# Seventeen Positions, One Surface: Reading a Minibinder Residue by ResidueThe target is the prolyl-tRNA synthetase associated domain-containing protein from Cohaesibacter, and the binder is a minibinder of 74 residues.

Target sequence: MTNTQPENQPASRQDLLDFFASLNINTKTHDHEAVFTVDESHKIKQDLPGGHTKNLFLKDKKGNVILVVCINDTEVDLKSFHKKYACGRVSFGNADLLWERLGVRPGSVTPFALFNDRNEHKVQLVLDSHLLEWELLNFHPLENTATTAIARDDLLTFFKATGHEPTIVKLEKTEEAV

Starting binder sequence: MSLMERMTFEDAQELKDKGSIEEIIEVLAEFSEENGDDDELQEFLANYNNGEAGESLEEGVNLIKRLLRKYRSR

Everything below is computed, not measured: the structures are models, and each verdict on binding is an in silico prediction resting on a model's interface score.

## 1. Positions 29, 42, 49 and 54

The first mutant carries four substitutions in the binder: Ala29 to Thr, Gln42 to Val, Asn49 to Ala and Gly54 to Ala. It is predicted to bind far more strongly than the starting design, so all four are carried forward and this mutant becomes the incumbent.

On binder helix 2, Ala29 only grazes the target's Ser91 and Phe92, while Thr29 rests against Phe92 and Asn94. On helix 3, Gln42 bonds through its side chain to the backbone of target Val76 and lies on Leu78; Val42 gives up that bond and covers both Leu78 and Phe92. Asn49 loses a side-chain bond to the backbone of target Phe57, yet Ala49 keeps the backbone pairing with Ser108 and Val109 and adds Gly107. In the loop beyond, Ala54 gains a backbone pairing with target Phe36 and sits against it.

A likely reason is that small, mostly nonpolar side chains suit this surface better than the polar ones they replace. The four arrive together, so none can claim the gain alone.

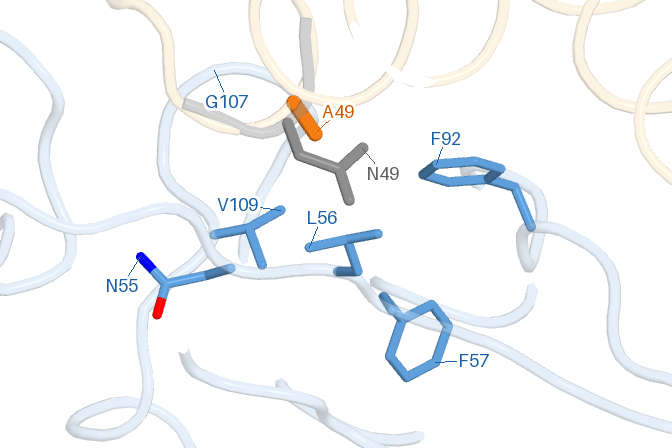
Close-up of Asn49 to Ala, with the old side chain gray, the new one orange and target residues Asn55, Leu56, Phe57, Phe92, Gly107 and Val109 blue. Dashes in these pictures mark polar contacts in a single prediction; the text counts only contacts that most of the models share.

## 2. Positions 33, 42, 45 and 54

Next come Glu33 to Leu, Val42 to Ile, Leu45 to Lys and Ala54 to Leu. Computed binding goes down by a large margin, and the incumbent stays.

In the incumbent, Glu33 on helix 2 forms a salt bridge with target Lys61 and touches Ser91. Val42 and Leu45, both on helix 3, lie against Phe92, with Val42 also reaching Leu78. Ala54 pairs with Phe36 through the backbone. For the mutant, the model finds no placement it trusts, so there are no new contacts to read. One plausible contributor is Lys45, which puts a charge where a greasy leucine had covered an aromatic ring. The other three substitutions may matter as much.

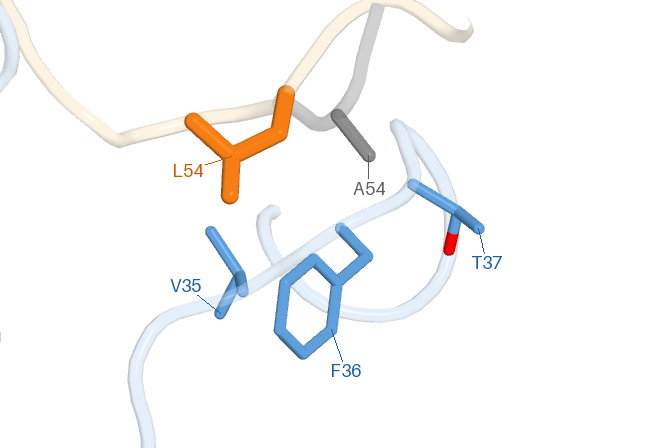
Close-up of Ala54 to Leu, with target residues Val35, Phe36 and Thr37.

## 3. Positions 33, 43, 48 and 53

This mutant combines Glu33 to Arg, Glu43 to Arg, Tyr48 to Asp and Ala53 to Tyr. By the model, it is far less likely to bind than the incumbent, which is kept.

Before the change, two binder glutamates face target lysines: Glu33 pairs with Lys61, and Glu43 on helix 3 pairs with Lys54. Tyr48 lies on target Pro106 and pairs with Gly107 through the backbone, while Ala53, in the loop, lightly touches the stretch from Val35 to Val38. The mutant's position on the target is left unresolved. Turning two negative side chains positive beside lysines probably swaps attraction for repulsion, though the changes at 48 and 53 cannot be separated from that.

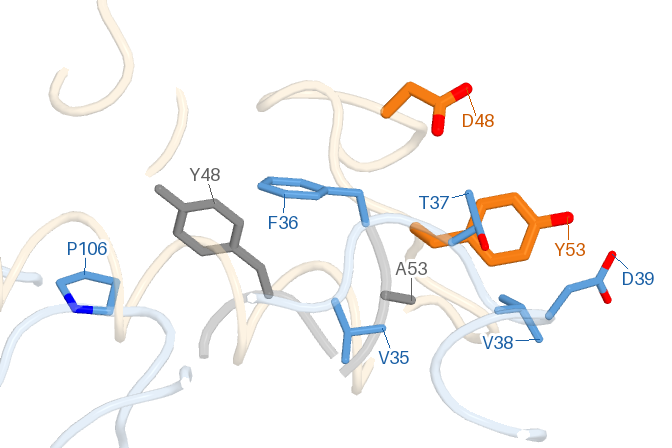
Close-up of Ala53 to Tyr and Tyr48 to Asp, the variant laid onto the earlier design's pose, with target residues Val35, Phe36, Thr37, Val38, Asp39 and Pro106.

## 4. Positions 37, 52, 53 and 54

Here the substitutions are Asp37 to Tyr, Glu52 to Trp, Ala53 to Met and Ala54 to Tyr, all in binder loops. Predicted binding is far weaker, and none of them is kept.

This time the model does offer contacts. Tyr37 spreads over target Leu78, Lys79 and Arg89, where Asp37 had met only Lys79. Trp52 covers Val35, Ser41, Lys45 and His140, but the salt bridge from Glu52 to Lys45 is gone. Met53 gains a backbone pairing with Thr37; Tyr54 loses the one with Phe36 and hardly meets that residue. Elsewhere, Glu33 lets go of Lys61 and Gly36 of Leu78. The extra aromatic surface apparently does not repay the lost charge pairs and backbone bonds.

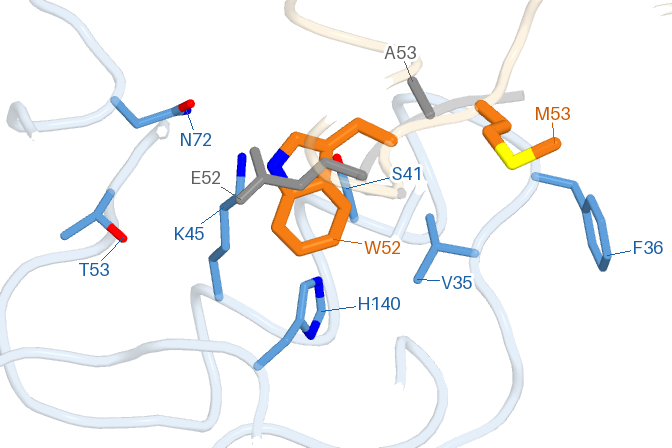
Close-up of Glu52 to Trp and Ala53 to Met, with target residues Val35, Phe36, Ser41, Lys45, Thr53, Asn72 and His140.

## 5. Position 48

A single substitution, Tyr48 to Asn, makes up this mutant. It is inferior by the score, and by a wide margin; the incumbent keeps its tyrosine.

Tyr48 sits on helix 3, where it lies against target Pro106 and pairs with Gly107 through the backbone. With Asn48, the model cannot say with confidence how the binder sits. Asparagine is smaller and polar, with no ring to cover the proline, which is the likeliest reason for the drop. Because nothing else changes, the loss belongs to this position.

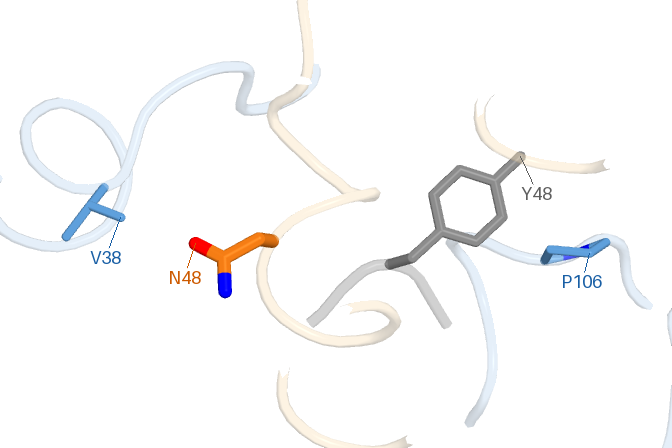
Close-up of Tyr48 to Asn, the variant laid onto the earlier design's pose, with target residues Val38 and Pro106.

## 6. Position 33

Another lone substitution follows: Glu33 to Pro, on helix 2. It is predicted to weaken binding greatly, and it is dropped.

Glu33 pairs with target Lys61 and rests on Ser91. No dependable arrangement emerges for Pro33. Proline carries no negative charge to offer a lysine, and it often disturbs a helix as well; the contacts cannot tell which effect weighs more. What the result does show is that this one position can undo the predicted interface by itself.

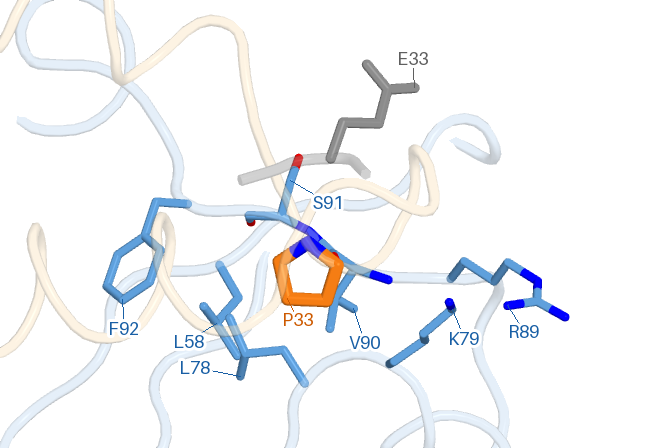
Close-up of Glu33 to Pro, the variant laid onto the earlier design's pose, with target residues Leu58, Leu78, Lys79, Arg89, Val90, Ser91 and Phe92.

## 7. Positions 43, 45, 49 and 51

The mutant brings together Glu43 to His, Leu45 to Ala, Ala49 to Arg and Gly51 to Arg. Computed binding falls steeply, leaving the incumbent in place.

Glu43 had paired with target Lys54, and Leu45 had covered Phe92. Ala49 and Gly51 both run close to the target loop: Ala49 pairs by backbone with Gly107, Ser108 and Val109, and Gly51 with Gly107. The model gives no reliable view of the replacements. Two bulky arginines where small residues had allowed close backbone contact are a probable source of trouble, but the weaker cover at 45 and the change at 43 come in the same package.

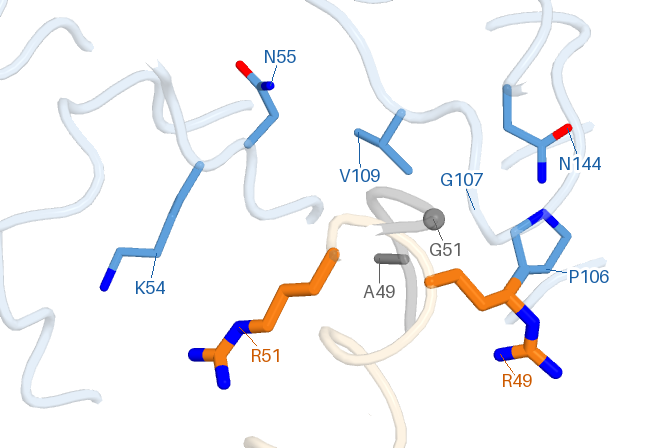
Close-up of Ala49 to Arg and Gly51 to Arg, with target residues Lys54, Asn55, Pro106, Gly107, Val109 and Asn144.

## 8. Positions 32, 37, 39 and 48

Now the set is Ser32 to Val, Asp37 to Pro, Asp39 to Thr and Tyr48 to His. The mutant is much less likely to bind, by the model, and the incumbent survives.

Ser32, on helix 2, bonds through its side chain to the backbone of target Phe92. Asp37 sits against Lys79. Asp39, at the start of helix 3, has mixed surroundings: a salt bridge with Lys173, but also the like charge of Glu75 nearby. Tyr48 covers Pro106. The mutant's own contacts stay undefined. Valine's side chain cannot make the hydrogen bond that serine's does, which may contribute; position 48 has already proved sensitive on its own, so the blame is shared at best.

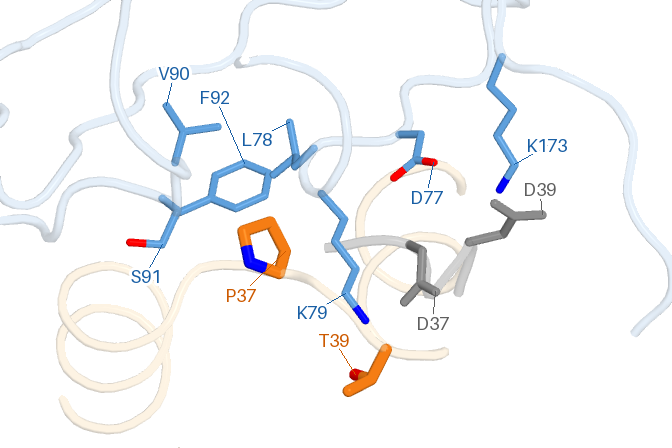
Close-up of Asp39 to Thr and Asp37 to Pro, the variant laid onto the earlier design's pose, with target residues Asp77, Leu78, Lys79, Val90, Ser91, Phe92 and Lys173.

## 9. Positions 36, 43, 51 and 52

Four substitutions meet here: Gly36 to Pro, Glu43 to Gln, Gly51 to Asn and Glu52 to Gly. Predicted binding is plainly weaker, and the incumbent is retained.

Pro36 loses the backbone pairing with target Leu78 and only brushes its surroundings. Gln43 holds no lasting contact where Glu43 had paired with Lys54. Asn51 touches several target residues lightly but gives up the backbone pairing with Gly107, which Gly52 takes over, at the cost of the salt bridge between Glu52 and Lys45. Ala53 now rests on Thr37, while Ser32 and Glu33 lose their bonds to Phe92 and Lys61. The simplest inference is that removing two negative charges facing lysines costs more than the small gains return.

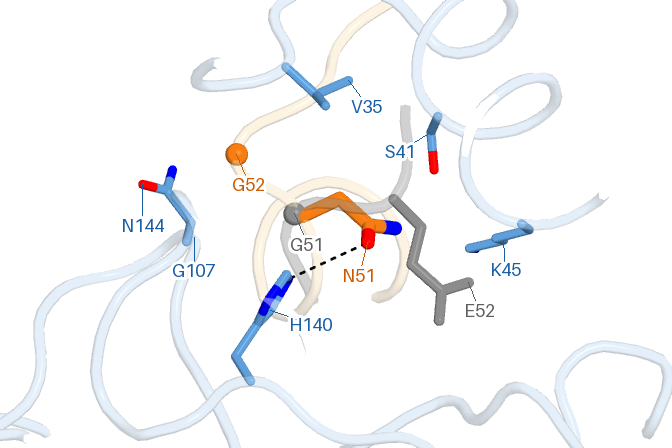
Close-up of Glu52 to Gly and Gly51 to Asn, the old binder laid onto the new pose, with target residues Val35, Ser41, Lys45, Gly107, His140 and Asn144.

## 10. Positions 29, 36, 42 and 52

This mutant swaps in larger nonpolar residues: Thr29 to Ile, Gly36 to Ile, Val42 to Ile and Glu52 to Leu. It scores far below the incumbent in predicted binding and is set aside.

Thr29 had rested on target Phe92 and Asn94, Val42 on Leu78 and Phe92. Gly36 had paired with Leu78 by backbone, and Glu52 with Lys45 by charge. How the mutant would meet the target remains unclear in the model. Leucine at 52 cannot answer the charge on Lys45, a reasonable partial explanation. Whether the added bulk at the other three positions also hurts is not something this mutant can show.

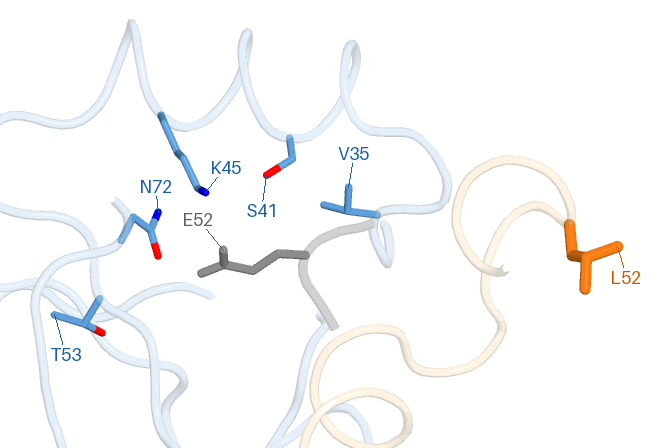
Close-up of Glu52 to Leu, the variant laid onto the earlier design's pose, with target residues Val35, Ser41, Lys45, Thr53 and Asn72.

## 11. Position 39

One substitution is tried, Asp39 to Lys, at the start of helix 3. It is predicted to strengthen binding, by a clear step, so Lys39 joins the earlier four changes in a new incumbent.

Asp39 had paired with target Lys173 while sitting near the like charge of Glu75. Lys39 gives up Lys173 and instead lies against Glu75 and forms a salt bridge with it. Elsewhere, Glu33 lets go of Lys61 and now pairs with Lys59. Exchanging a repulsive neighbor for an attractive one is the natural reading, and with nothing else altered, the gain can be assigned to this substitution.

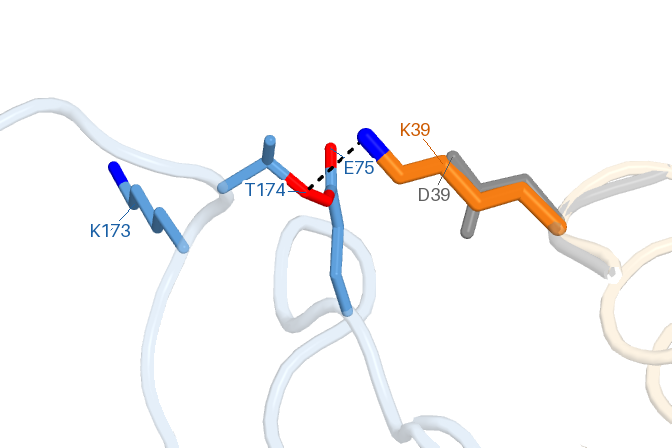
Close-up of Asp39 to Lys, with target residues Glu75, Lys173 and Thr174.

## 12. Position 34

The next mutant has just Glu34 to Gln, on helix 2. Computed binding is essentially unchanged, and the incumbent keeps its glutamate.

Glu34 only skims target Lys79, and Gln34 has no lasting contact at all. A residue this marginal to the interface probably has little to lose, so removing its charge hardly registers.

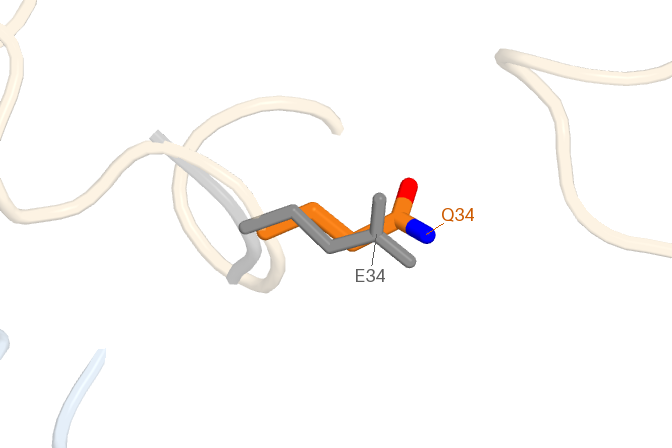
Close-up of Glu34 to Gln, with no target residue close enough to be drawn.

## 13. Position 37

Here Asp37 to Thr stands alone, in the loop between helices 2 and 3. The mutant is inferior by the score, clearly though not drastically, and Asp37 stays.

In the incumbent, Asp37 forms a salt bridge with target Lys79. Thr37 rests on Leu78 and bonds through its side chain to the backbone of Lys79. There are gains nearby: Leu41 reaches Phe92, and Asn50 bonds to the backbone of Thr53. There are also losses, as Gly36 and Tyr48 drop their backbone pairings with Leu78 and Gly107, and Glu33 leaves Ser91. Threonine has no charge to set against the lysine, and its new hydrogen bond seems not to make up for that.

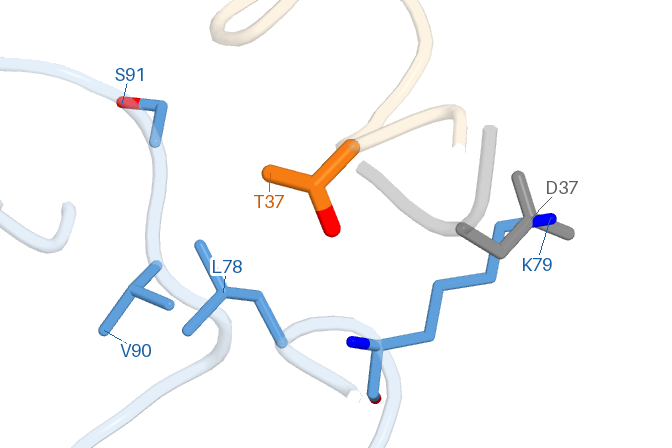
Close-up of Asp37 to Thr, the old binder laid onto the new pose, with target residues Leu78, Lys79, Val90 and Ser91.

## 14. Position 50

Asn50 to Pro, near the end of helix 3, is the only substitution in this mutant. Predicted binding is far weaker, and the change is discarded.

Asn50 is busy: its side chain bonds to both the backbone and the side chain of target Asn55 and rests on that residue, while its backbone bonds to His140. The model offers no firm picture of Pro50. Proline's side chain cannot form hydrogen bonds, so the polar match with Asn55 is presumably lost. The isolated change ties the drop to this position.

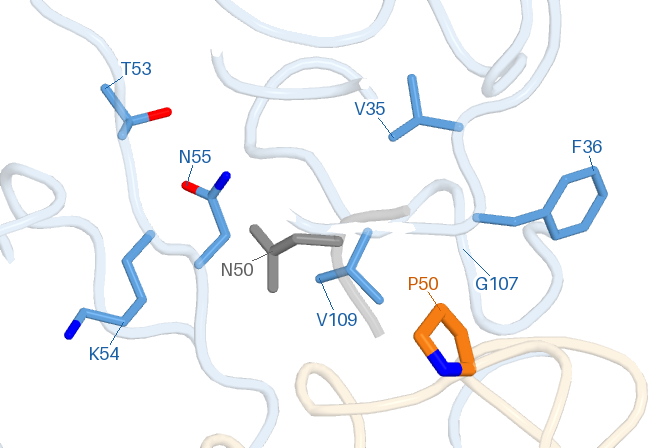
Close-up of Asn50 to Pro, the variant laid onto the earlier design's pose, with target residues Val35, Phe36, Thr53, Lys54, Asn55, Gly107 and Val109.

## 15. Positions 32, 36, 50 and 52

Four substitutions arrive at once: Ser32 to Pro, Gly36 to Arg, Asn50 to Gln and Glu52 to Arg. The mutant is far less likely to bind, by the model, and the incumbent holds.

Ser32 had bonded to the backbone of target Phe92, Gly36 had paired with Leu78, and Asn50 had held Asn55. Glu52 had bonded to Ser41 and formed a salt bridge with Lys45. What replaces these contacts is not resolved. Arg52 would set positive against positive at Lys45, a likely penalty. Gln50 keeps the amide group on a longer side chain, but its own effect is hidden among the rest.

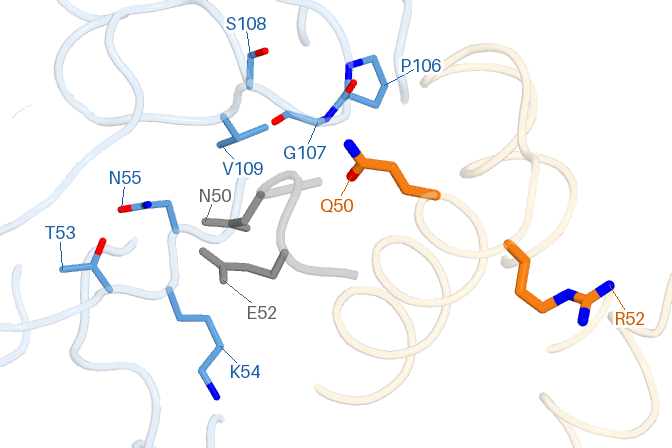
Close-up of Asn50 to Gln and Glu52 to Arg, the variant laid onto the earlier design's pose, with target residues Thr53, Lys54, Asn55, Pro106, Gly107, Ser108 and Val109.

## 16. Positions 32, 36, 39 and 52

This set is Ser32 to Thr, Gly36 to Leu, Lys39 to Asp and Glu52 to Ala. Computed binding drops sharply, and nothing is carried forward.

Asp39 is a return to the earlier residue, giving up the salt bridge with target Glu75. That reversal alone should cost only the clear step gained before, so the other changes probably add to the damage. Ala52 can neither pair with Lys45 nor bond through its side chain to Ser41. Thr32 retains a hydroxyl, and Leu36 adds bulk where glycine had paired with Leu78, but the model gives no trustworthy contacts by which to judge either.

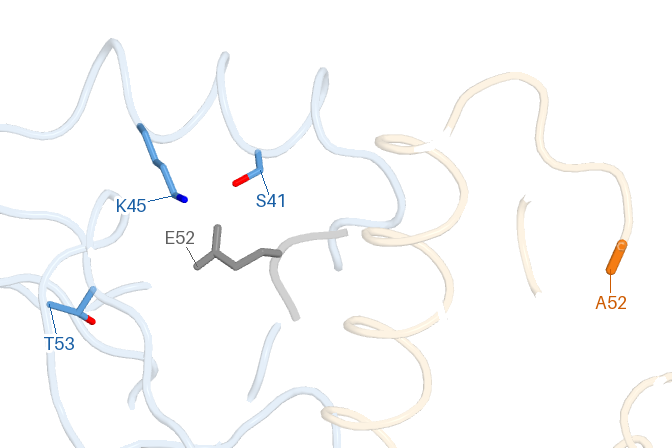
Close-up of Glu52 to Ala, the variant laid onto the earlier design's pose, with target residues Ser41, Lys45 and Thr53.

## 17. Positions 33, 46, 49 and 52

The substitutions are Glu33 to Lys, Ala46 to Leu, Ala49 to Glu and Glu52 to Asp. The mutant is predicted to bind far more weakly, and the incumbent remains.

Glu33 had paired with target Lys59, and Ala46, on helix 3, had rested on Lys54. Ala49 had lined up with the loop from Gly107 to Val109, and Glu52 had held Lys45 and Ser41. The mutant's interface cannot be read with any certainty. Lys33 would face Lys59 with a like charge, a probable part of the loss. Asp52 keeps the negative charge on a shorter side chain, and its separate effect is unknown.

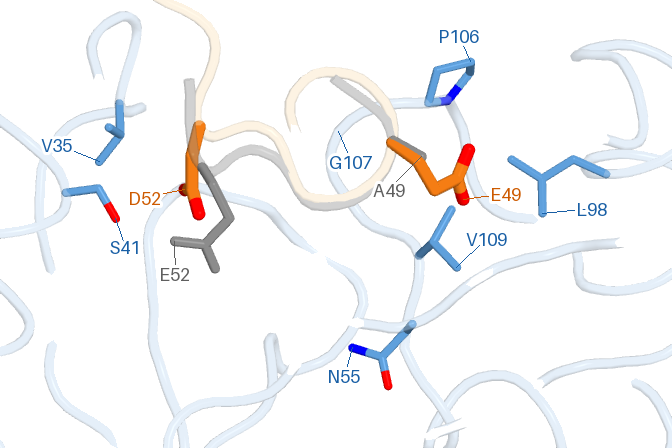
Close-up of Glu52 to Asp and Ala49 to Glu, the variant laid onto the earlier design's pose, with target residues Val35, Ser41, Asn55, Leu98, Pro106, Gly107 and Val109.

## The best design

The overall best is the mutant from trial 11. It differs from the start by Ala29 to Thr, Asp39 to Lys, Gln42 to Val, Asn49 to Ala and Gly54 to Ala, and its predicted binding is far stronger.

Final binder sequence: MSLMERMTFEDAQELKDKGSIEEIIEVLTEFSEENGDDKELVEFLANYANGEAAESLEEGVNLIKRLLRKYRSR

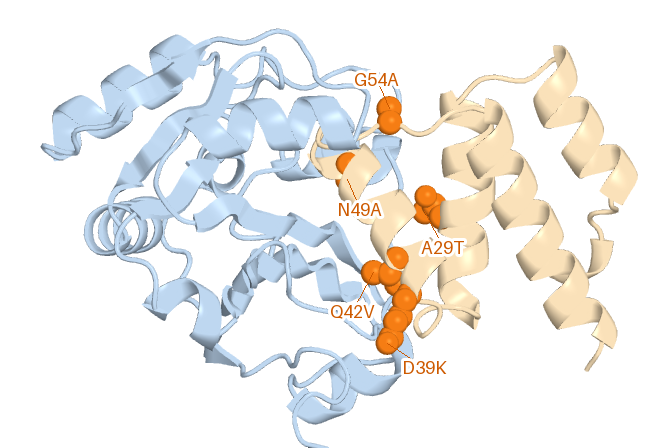
The whole final complex, target pale blue and binder pale orange, with the side chains that differ from the start as orange spheres.

## What this target wants from a binder

The predictions favor matching charge to charge. The target shows lysines to binder positions 33, 37, 43 and 52, and negative side chains suit them. The evidence is firmest at 33 and 37, where single substitutions weaken predicted binding; at 43 and 52, every replacement comes in company. Position 39 is the opposite case: it faces target Glu75, and lysine beats aspartate there in a clean comparison.

Around target Phe92 and Leu78, the favored side chains are modest and mostly nonpolar: Thr29, Val42 and Leu45. Isoleucine at 29 or 42 appears only in losing groups, so its own effect is open. Tyr48, over target Pro106, is better supported, since asparagine alone costs a great deal.

Near the target's Gly107 to Val109 loop, small residues at 49 and 51 accompany close backbone pairing, and bulky or charged ones appear only in mutants that lose. Glycine at 36 and alanine at 54 follow the same pattern, with the same doubt. Asn50 deserves protection for its polar match with target Asn55, and proline there is best avoided. Ser32, with its bond to the Phe92 backbone, is worth keeping too, though it is never tested alone.

Above all, the predictions advise against placing positive charge beside the target's lysines, putting proline at 33 or 50, or trading charge pairs and backbone bonds for sheer bulk. Position 34, at the margin, leaves more freedom.